# Side-chain replacements in a minibinder against a GNAT family N-acetyltransferase

The target was a GNAT family N-acetyltransferase.

Target sequence: MAENLQIRLADPKEADRLAEIEAICFPPAEAASHEDVVNRMGAFPENFVVAVKNDQIVGFINGGTTDKPVLPDEFYHDITLHKKDGEIQTVFGLNVIPEYRHQGIAGELVEYFKNLAKERGKKALILTCKEHMIPFYESHGLKKLGVADSCHGGATWYDMQIWF

Starting binder sequence: ESLARAIYGLFGRIQDIESPEEVRRFAREAKDELRRKFPPSDEARDWFRFLLRMLKRYAKSQGLLSPELSAEIDRVQREFEQ

Computed backbone of the complex, before any changes:
């Protein structure tokens, strides 16, 4: 990667920029709202990691923590289900703005987040993804657990997990 | 060792399973281990049910699950819940 890429924890004041990136990266039906991003940042800021290049945030990864290795739909929208001391790290989203894709930035974000979860004593990192992303996550050590029980938006989603 | 720690250890072993025989053995060994280490409880029953659901999902995704094996896993679950 370019020498000026930095991966770090988000600063809470960056919430508006992260909401902007979310809106760029996902269709409106899938994107977390500005309010959701701000509320998540307020509730679990330690679970937001950003990629900075050319003095701007160009991507981020975030999630909540919980006790069971499952991502029920309500977990994405109800921050009261977040358990700060939960031993399972989840991923709600992995975002890289279009101009910076295919430069390994998403991989850097995933590896950073995996290592952070491991350092914090989490037992696993879990997520759901569309079929085309399975090879990417497998190359970062996640295993396909199978088709998720829900089919939001008519799409097929796959549960991916890594146990440390 | 707490129930949660034991359960997390069992979840971590699912990803290493490569055959229908290993699926079957895992289900029975997990039941025996949890029964030996912990008294009966609603929490243990809930965790074990969830563990076996994940086992079936994984086995299916790997082409290891037959209707017969699925029924065997269901039987192991019922034995644990008694």
């Amino acid at each position: 990667m370019a020498e000026n890429l930095q991966i770090r924890l988000a600063d809470p004041k960056e919430a508006d920029r992260l909401a902007e990136i979310e809106a760029i990266c996902f269709p409106p039906a899938e994107a977390a709202s500005h309010e959701d991003v701000v509320n998540r940042m307020g509730a679990f800021p330690e679970n937001f990691v950003v990629a900075v290049k050319n003095d701007q945030i160009v991507g981020f990864i975030n999630g909540g923590t919980t006790d069971k290795p499952v991502l029920p739909d309500e977990f994405y929208h109800d921050i009261t289900l977040h358990k700060k001391d939960g031993e399972i790290q989840t991923v709600f989203g992995l975002n890289v703005i279009p101009e910076y894709r295919h430069q390994g930035i998403a991989g850097e974000l995933v590896e950073y987040f995996k290592n952070l979860a491991k350092e914090r004593g989490k037992k696993a990192l879990i997520l759901t993804c569309k079929e085309h992303m399975i090879p990417f996550y497998e190359s970062h050590g996640l295993k396909k657990l199978g088709v998720a029980d829900s089919c939001h938006g008519g799409a097929t989603w796959y549960d991916m997990q890594i146990w440390f | 060792e707490s129930l949660a720690r034991a359960i997390y250890g069992l979840f971590g072993r699912i990803q290493d399973i490569e055959s229908p025989e290993e699926v079957r053995r895992f289900a029975r060994e997990a039941k025996d281990e949890l029964r030996r280490k912990f008294p009966p409880s609603d929490e243990a029953r809930d965790w074990f049910r969830f563990l076996l659901r994940m086992l079936k999902r994984y086995a299916k995704s790997q082409g290891l699950l037959s209707p017969e094996l699925s029924a065997e896993i269901d039987r192991v679950q019922r034995e644990f819940e008694q």

Every structure and effect described here was computed rather than measured.

## Round 1: Y8E

Applied to the starting design, Y8E strongly disfavored predicted binding. Tyr8, on the binder's first helix, had hydrogen-bonded to the backbone of target Asp67 while resting against target Glu87, Ile88, Lys123 and Trp163. With glutamate there, the binder could no longer be placed reliably on the target.

Glutamate has neither a broad ring for packing nor a hydroxyl to donate a hydrogen bond, and those losses probably explained the result. The starting design remained the current lead.

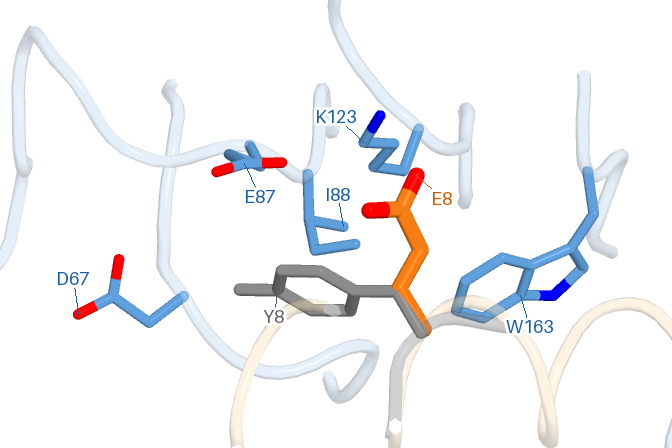
Y8E laid onto the earlier design's pose, with the old side chain gray, the new one orange, and target Asp67, Glu87, Ile88, Lys123 and Trp163 blue. These views use one predicted model apiece and draw its polar contacts as dashes; the text follows the consensus of the predictions, so the two can differ.

## Round 2: I7A and D46E

Together, I7A and D46E boosted predicted affinity. Neither binder position, 7 on the first helix or 46 on the third, made steady contact with the target before or after the change. Elsewhere, binder Met54 began to pack against target Leu145.

Alanine and glutamate generally suit helices better than isoleucine and aspartate, so the benefit may have come through the binder's own fold. The contacts did not settle the cause, and neither replacement could be credited alone. Both were carried forward.

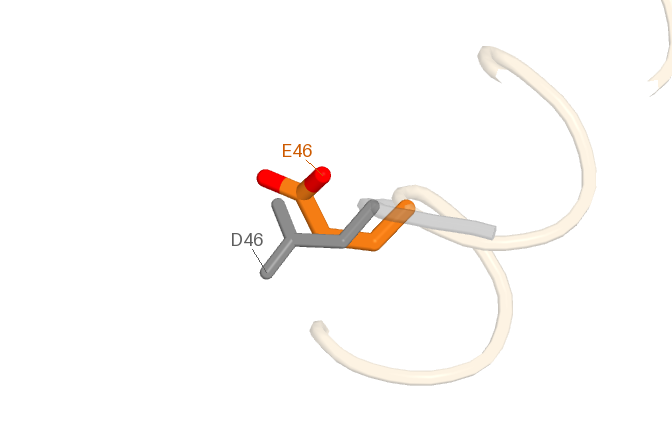
D46E in close-up, with no target residue near enough to be drawn.

## Round 3: R57Q

The R57Q variant was predicted to lose much of the current lead's affinity. On the binder's third helix, Arg57 had formed a salt bridge with target Asp159, hydrogen-bonded to the backbone of target Val147, and lain against target Leu145 and Asp159. The variant had no dependable bound arrangement.

Glutamine can still donate hydrogen bonds, but it is shorter and neutral. This strand region of the target probably called for arginine's reach and positive charge, and Arg57 stayed.

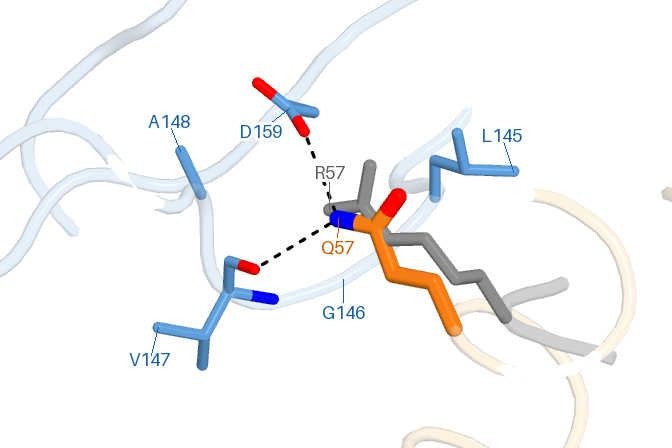
R57Q beside target Leu145, Gly146, Val147, Ala148 and Asp159.

## Round 4: Y8R

Introducing Y8R into the current lead worked heavily against modelled binding. Binder Tyr8 had bonded to the target's Asp67 backbone and touched Asp67, Glu87, Ile88, Lys123 and Trp163, whereas arginine gave no convincing complex.

Arginine might have seemed a good partner for target Glu87, but both charges had now fared poorly here. That suggested the site depended more on tyrosine's shape and bonding geometry than on charge pairing. The replacement was dropped.

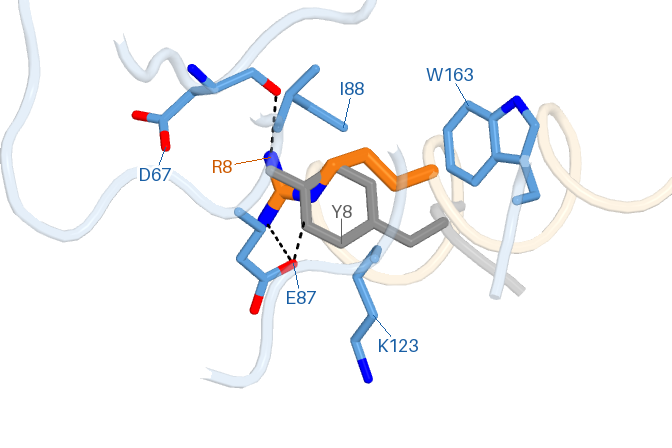
Y8R among target Asp67, Glu87, Ile88, Lys123 and Trp163.

## Round 5: G12P

The G12P replacement compromised predicted affinity. Gly12, on the binder's first helix, had only grazed target Trp163, and proline packed against it more fully. Binder Gln15, however, shifted its packing from target Trp163 to Lys143. Binder Trp47 gained contact with target Pro69, while binder Arg57 lost its packing on target Leu145.

Proline lacks the backbone NH that helical hydrogen bonding requires, so strain in the helix may have outweighed the added contact. Glycine was retained.

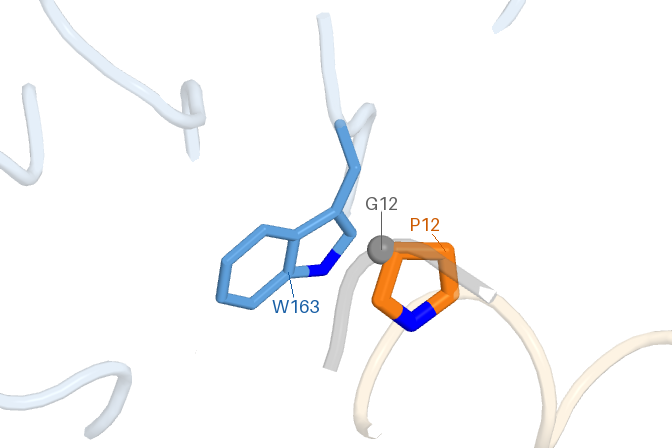
G12P next to target Trp163.

## Round 6: Y58T and S61D

The variant with Y58T and S61D was expected to bind far more weakly than the current lead. On the binder's third helix, Tyr58 had leaned on target Leu145, and Ser61 had hydrogen-bonded to the backbone of target Lys144. After the change, the binder's placement became uncertain.

Threonine offers much less surface to a leucine, and aspartate cannot donate a hydrogen bond as serine does. Either loss, or both, could have been responsible. Neither replacement was kept.

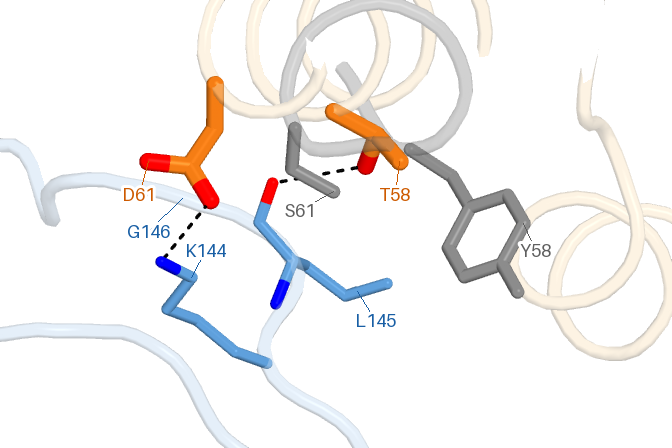
Y58T and S61D alongside target Lys144, Leu145 and Gly146.

## Round 7: R57I

Applied to the current lead, R57I sharply disfavored predicted binding. No trustworthy complex emerged once binder Arg57 was gone, along with its salt bridge to target Asp159 and its bond to the target's Val147 backbone.

Isoleucine could in principle pack against target Leu145, but its side chain makes neither polar interaction. Taken with R57Q, this implied that neither a neutral polar group nor hydrophobic bulk could stand in for a long cation. The lead was unchanged.

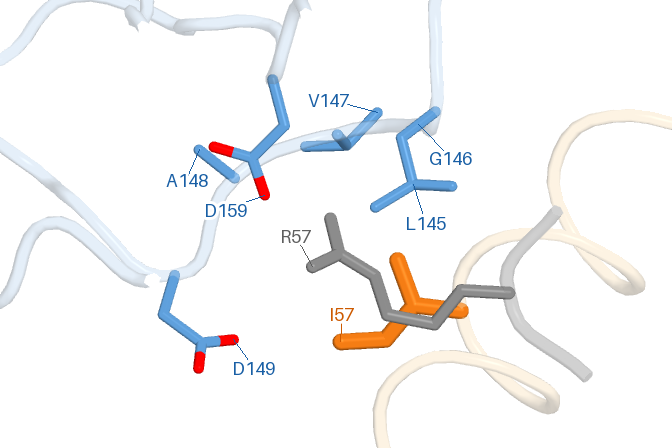
R57I with target Leu145 through Asp149, and Asp159.

## Round 8: Q15D

The Q15D replacement severely reduced computed affinity. Gln15, on the binder's first helix, had both packed against target Trp163 and hydrogen-bonded to its backbone. The aspartate variant found no well-defined position on the target.

Aspartate is one carbon shorter and trades the amide for a charged group that is costly to take out of water. It probably could not reproduce either interaction, and Gln15 was kept.

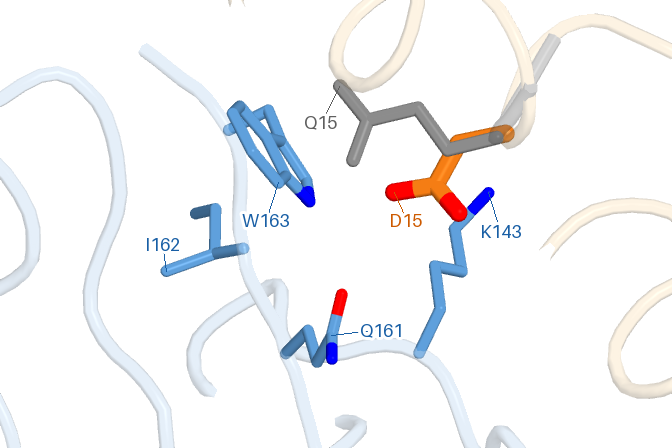
Q15D laid onto the earlier design's pose, near target Lys143, Gln161, Ile162 and Trp163.

## Round 9: Y8M

The Y8M variant lost a great deal of predicted affinity. Where binder Tyr8 had spanned the target patch from Asp67 to Trp163, methionine left the binding mode unresolved.

Methionine is hydrophobic and adaptable, but it has no flat ring and no hydroxyl for the target's Asp67 backbone. A greasy side chain alone was apparently insufficient, so the current lead kept its tyrosine.

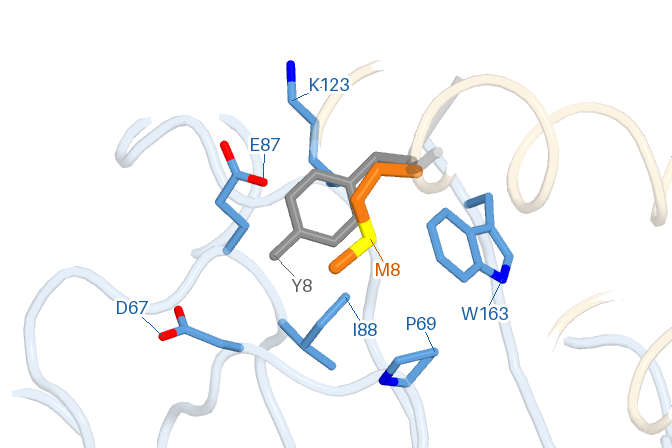
Y8M surrounded by target Asp67, Pro69, Glu87, Ile88, Lys123 and Trp163.

## Round 10: W47E

Placing W47E in the current lead strongly disfavored modelled binding. Trp47, on the binder's third helix, had rested against Lys68 in a target loop. With glutamate, the two proteins had no reliable predicted fit.

An acid facing a lysine looks attractive on paper. Lysine also has a long hydrocarbon stem, though, and a broad indole may have held it better than an exposed charge pair could. The replacement was discarded.

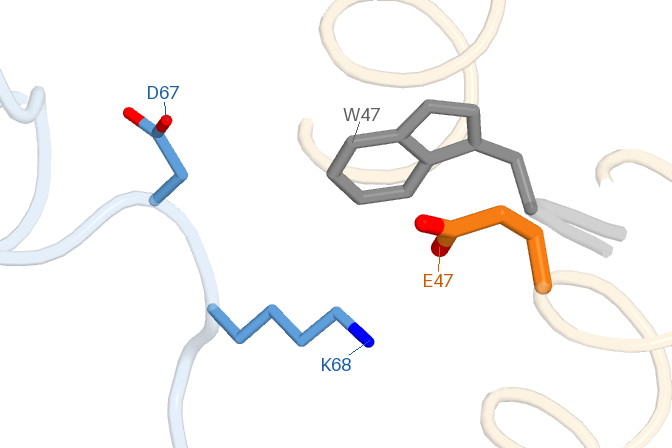
W47E beside target Asp67 and Lys68.

## Round 11: Y8A and F50R

Combining Y8A with F50R badly compromised predicted affinity. Binder Tyr8 had supplied its hydrogen bond and packing around target Asp67, while Phe50, on the binder's third helix, had contacted target Lys68 and Val70. The double variant could not be positioned with any certainty.

Alanine removed nearly all of the tyrosine side chain, and arginine may have been repelled by target Lys68. Their effects could not be separated, and neither was carried forward.

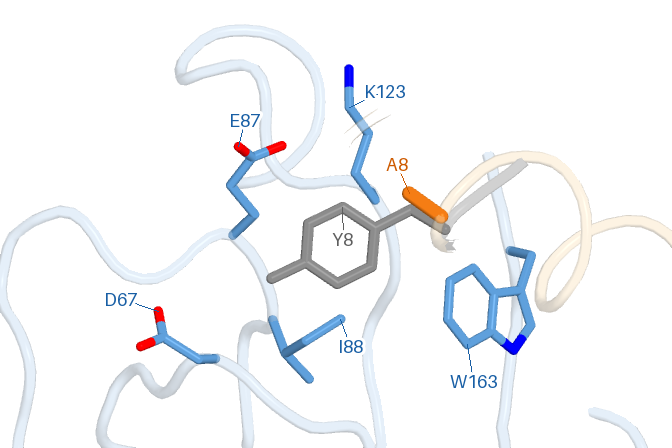
Y8A laid onto the earlier design's pose, with target Asp67, Glu87, Ile88, Lys123 and Trp163.

## Round 12: F11L

The F11L variant was predicted to lose affinity. Phe11, on the binder's first helix, had sat against target Pro69 and Trp163. With leucine, the binder adopted a different pose, in which the new residue only brushed target Leu145.

Aromatic rings pair well with both proline and tryptophan, so the phenyl ring probably helped set the binder's orientation. Phe11 stayed in the current lead.

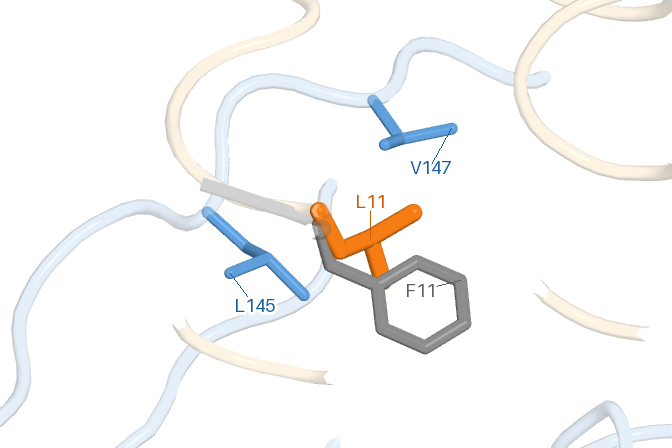
F11L with the old binder laid onto the new pose, near target Leu145 and Val147.

## Round 13: Y8A and Q15P

Applied together, Y8A and Q15P greatly weakened computed binding. Binder Tyr8 and Gln15 had bonded to the target backbone at Asp67 and Trp163, respectively, and both had packed against Trp163. No credible complex remained without them.

Proline may also have distorted the first helix, but this pairing could not show how much each replacement cost. Both were dropped.

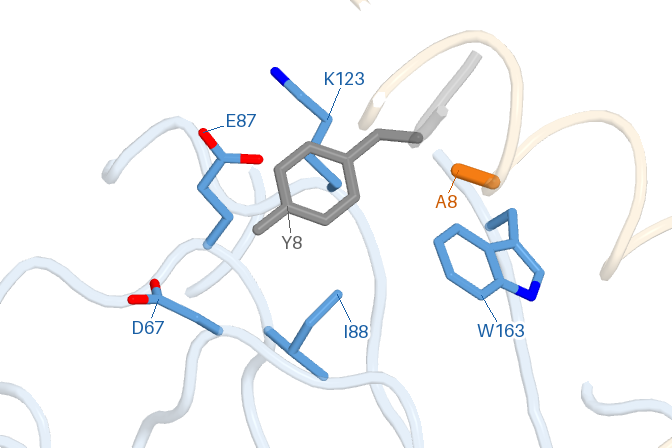
Y8A facing target Asp67, Glu87, Ile88, Lys123 and Trp163.

## Round 14: Y8F

The Y8F replacement cut predicted affinity steeply. Phenylalanine kept the ring with which binder Tyr8 had met target Ile88, Trp163 and their neighbors, and lacked only the hydroxyl that had bonded to the target's Asp67 backbone. Even so, the binder had no secure placement.

This was the clearest evidence that the hydrogen bond mattered. A hydroxyl held in position by a rigid ring would explain why glutamate, arginine and methionine had also fallen short. Tyr8 was retained.

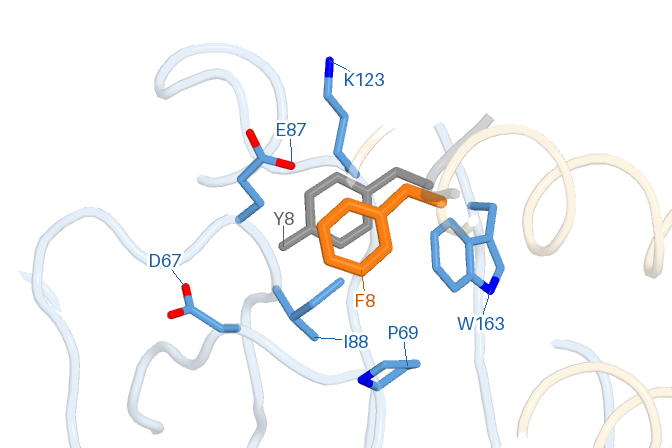
Y8F amid target Asp67, Pro69, Glu87, Ile88, Lys123 and Trp163.

## Round 15: M54N

The M54N variant made a large gain in predicted affinity. Met54, on the binder's third helix, had packed against target Leu145. Asparagine instead hydrogen-bonded to Gln161 on a target strand.

A short amide can both donate and accept hydrogen bonds, and it has less flexibility to lose on binding than methionine. Satisfying the target's glutamine was plausibly worth more than the hydrophobic contact it replaced. This variant became the current lead.

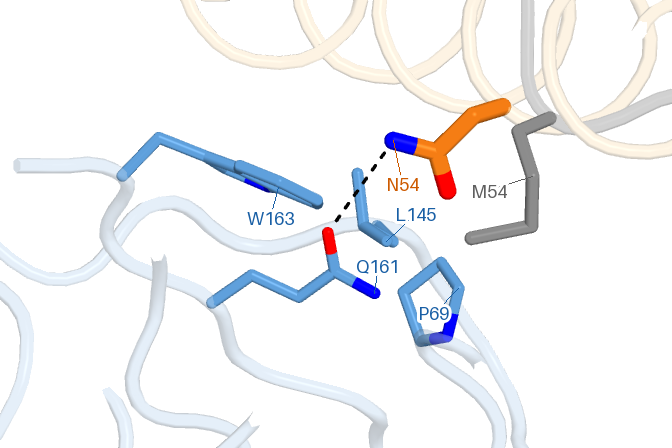
M54N with target Pro69, Leu145, Gln161 and Trp163.

## Round 16: F50I

Applied to the current lead, F50I favored predicted binding. In that lead, binder Phe50 had touched only target Lys68, whereas isoleucine packed against target Lys68, Pro69 and Val70. A salt bridge between binder Glu46 and target Lys68 was lost.

The compact, branched side chain seemed to fit this loop better than the flat ring, enough to offset the lost charge pair. The replacement was kept.

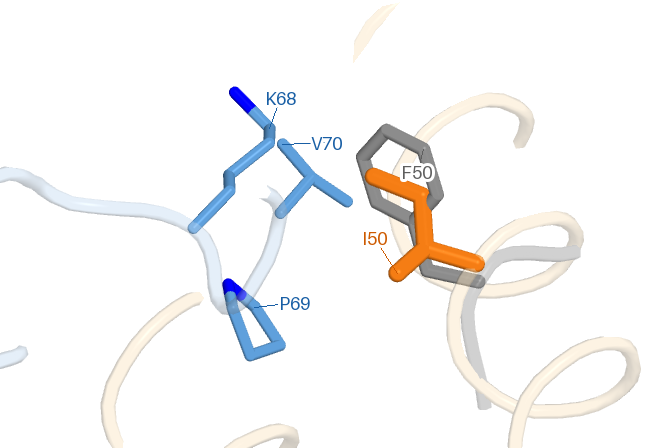
F50I against target Lys68, Pro69 and Val70.

## The resulting design

The best design carried I7A, D46E, F50I and M54N. It was predicted to bind far better than the start, with a confidently modelled interface.

Final binder sequence: ESLARAAYGLFGRIQDIESPEEVRRFAREAKDELRRKFPPSDEAREWFRILLRNLKRYAKSQGLLSPELSAEIDRVQREFEQ

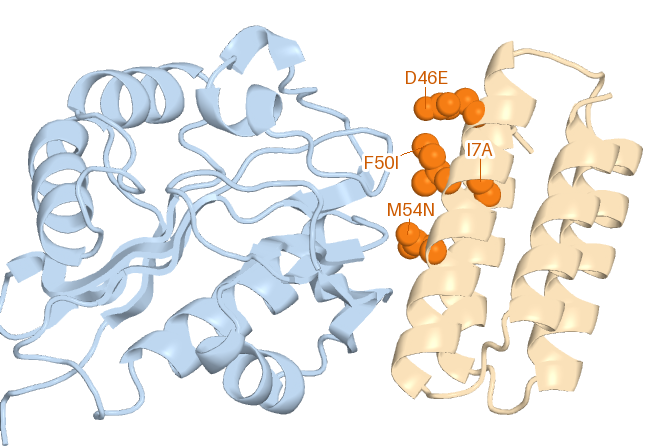
The whole final complex, with the target pale blue, the binder pale orange, and side chains that differ from the start as orange spheres.

## What this target wanted from a binder

On the binder's first helix, the predictions favored tyrosine at position 8 to reach the target's Asp67 backbone, an aromatic ring at 11 against target Pro69 and Trp163, and glutamine at 15 to pack on that tryptophan and bond to its backbone.

On the third helix, they favored tryptophan at 47 and a branched hydrophobe at 50 for the target loop from Lys68 to Val70. Facing the target's strands, they preferred a small amide at 54 for Gln161 and arginine at 57 for Asp159 and the backbone from Leu145 to Val147. Binder Tyr58 and Ser61 added packing and a backbone hydrogen bond, although they were only tested together. The final model also showed salt bridges from binder Arg5, Glu43 and Arg53 to target Glu87, Lys68 and Asp149, respectively, whose value was not tested.

The predictions argued against replacing binder Tyr8, even with phenylalanine, and against shorter, neutral residues at 57, leucine at 11, acids at 15 or 47, and proline within the first helix. Overall, they favored well-placed hydrogen bonds and a close fit over simply adding an opposite charge or hydrophobic bulk.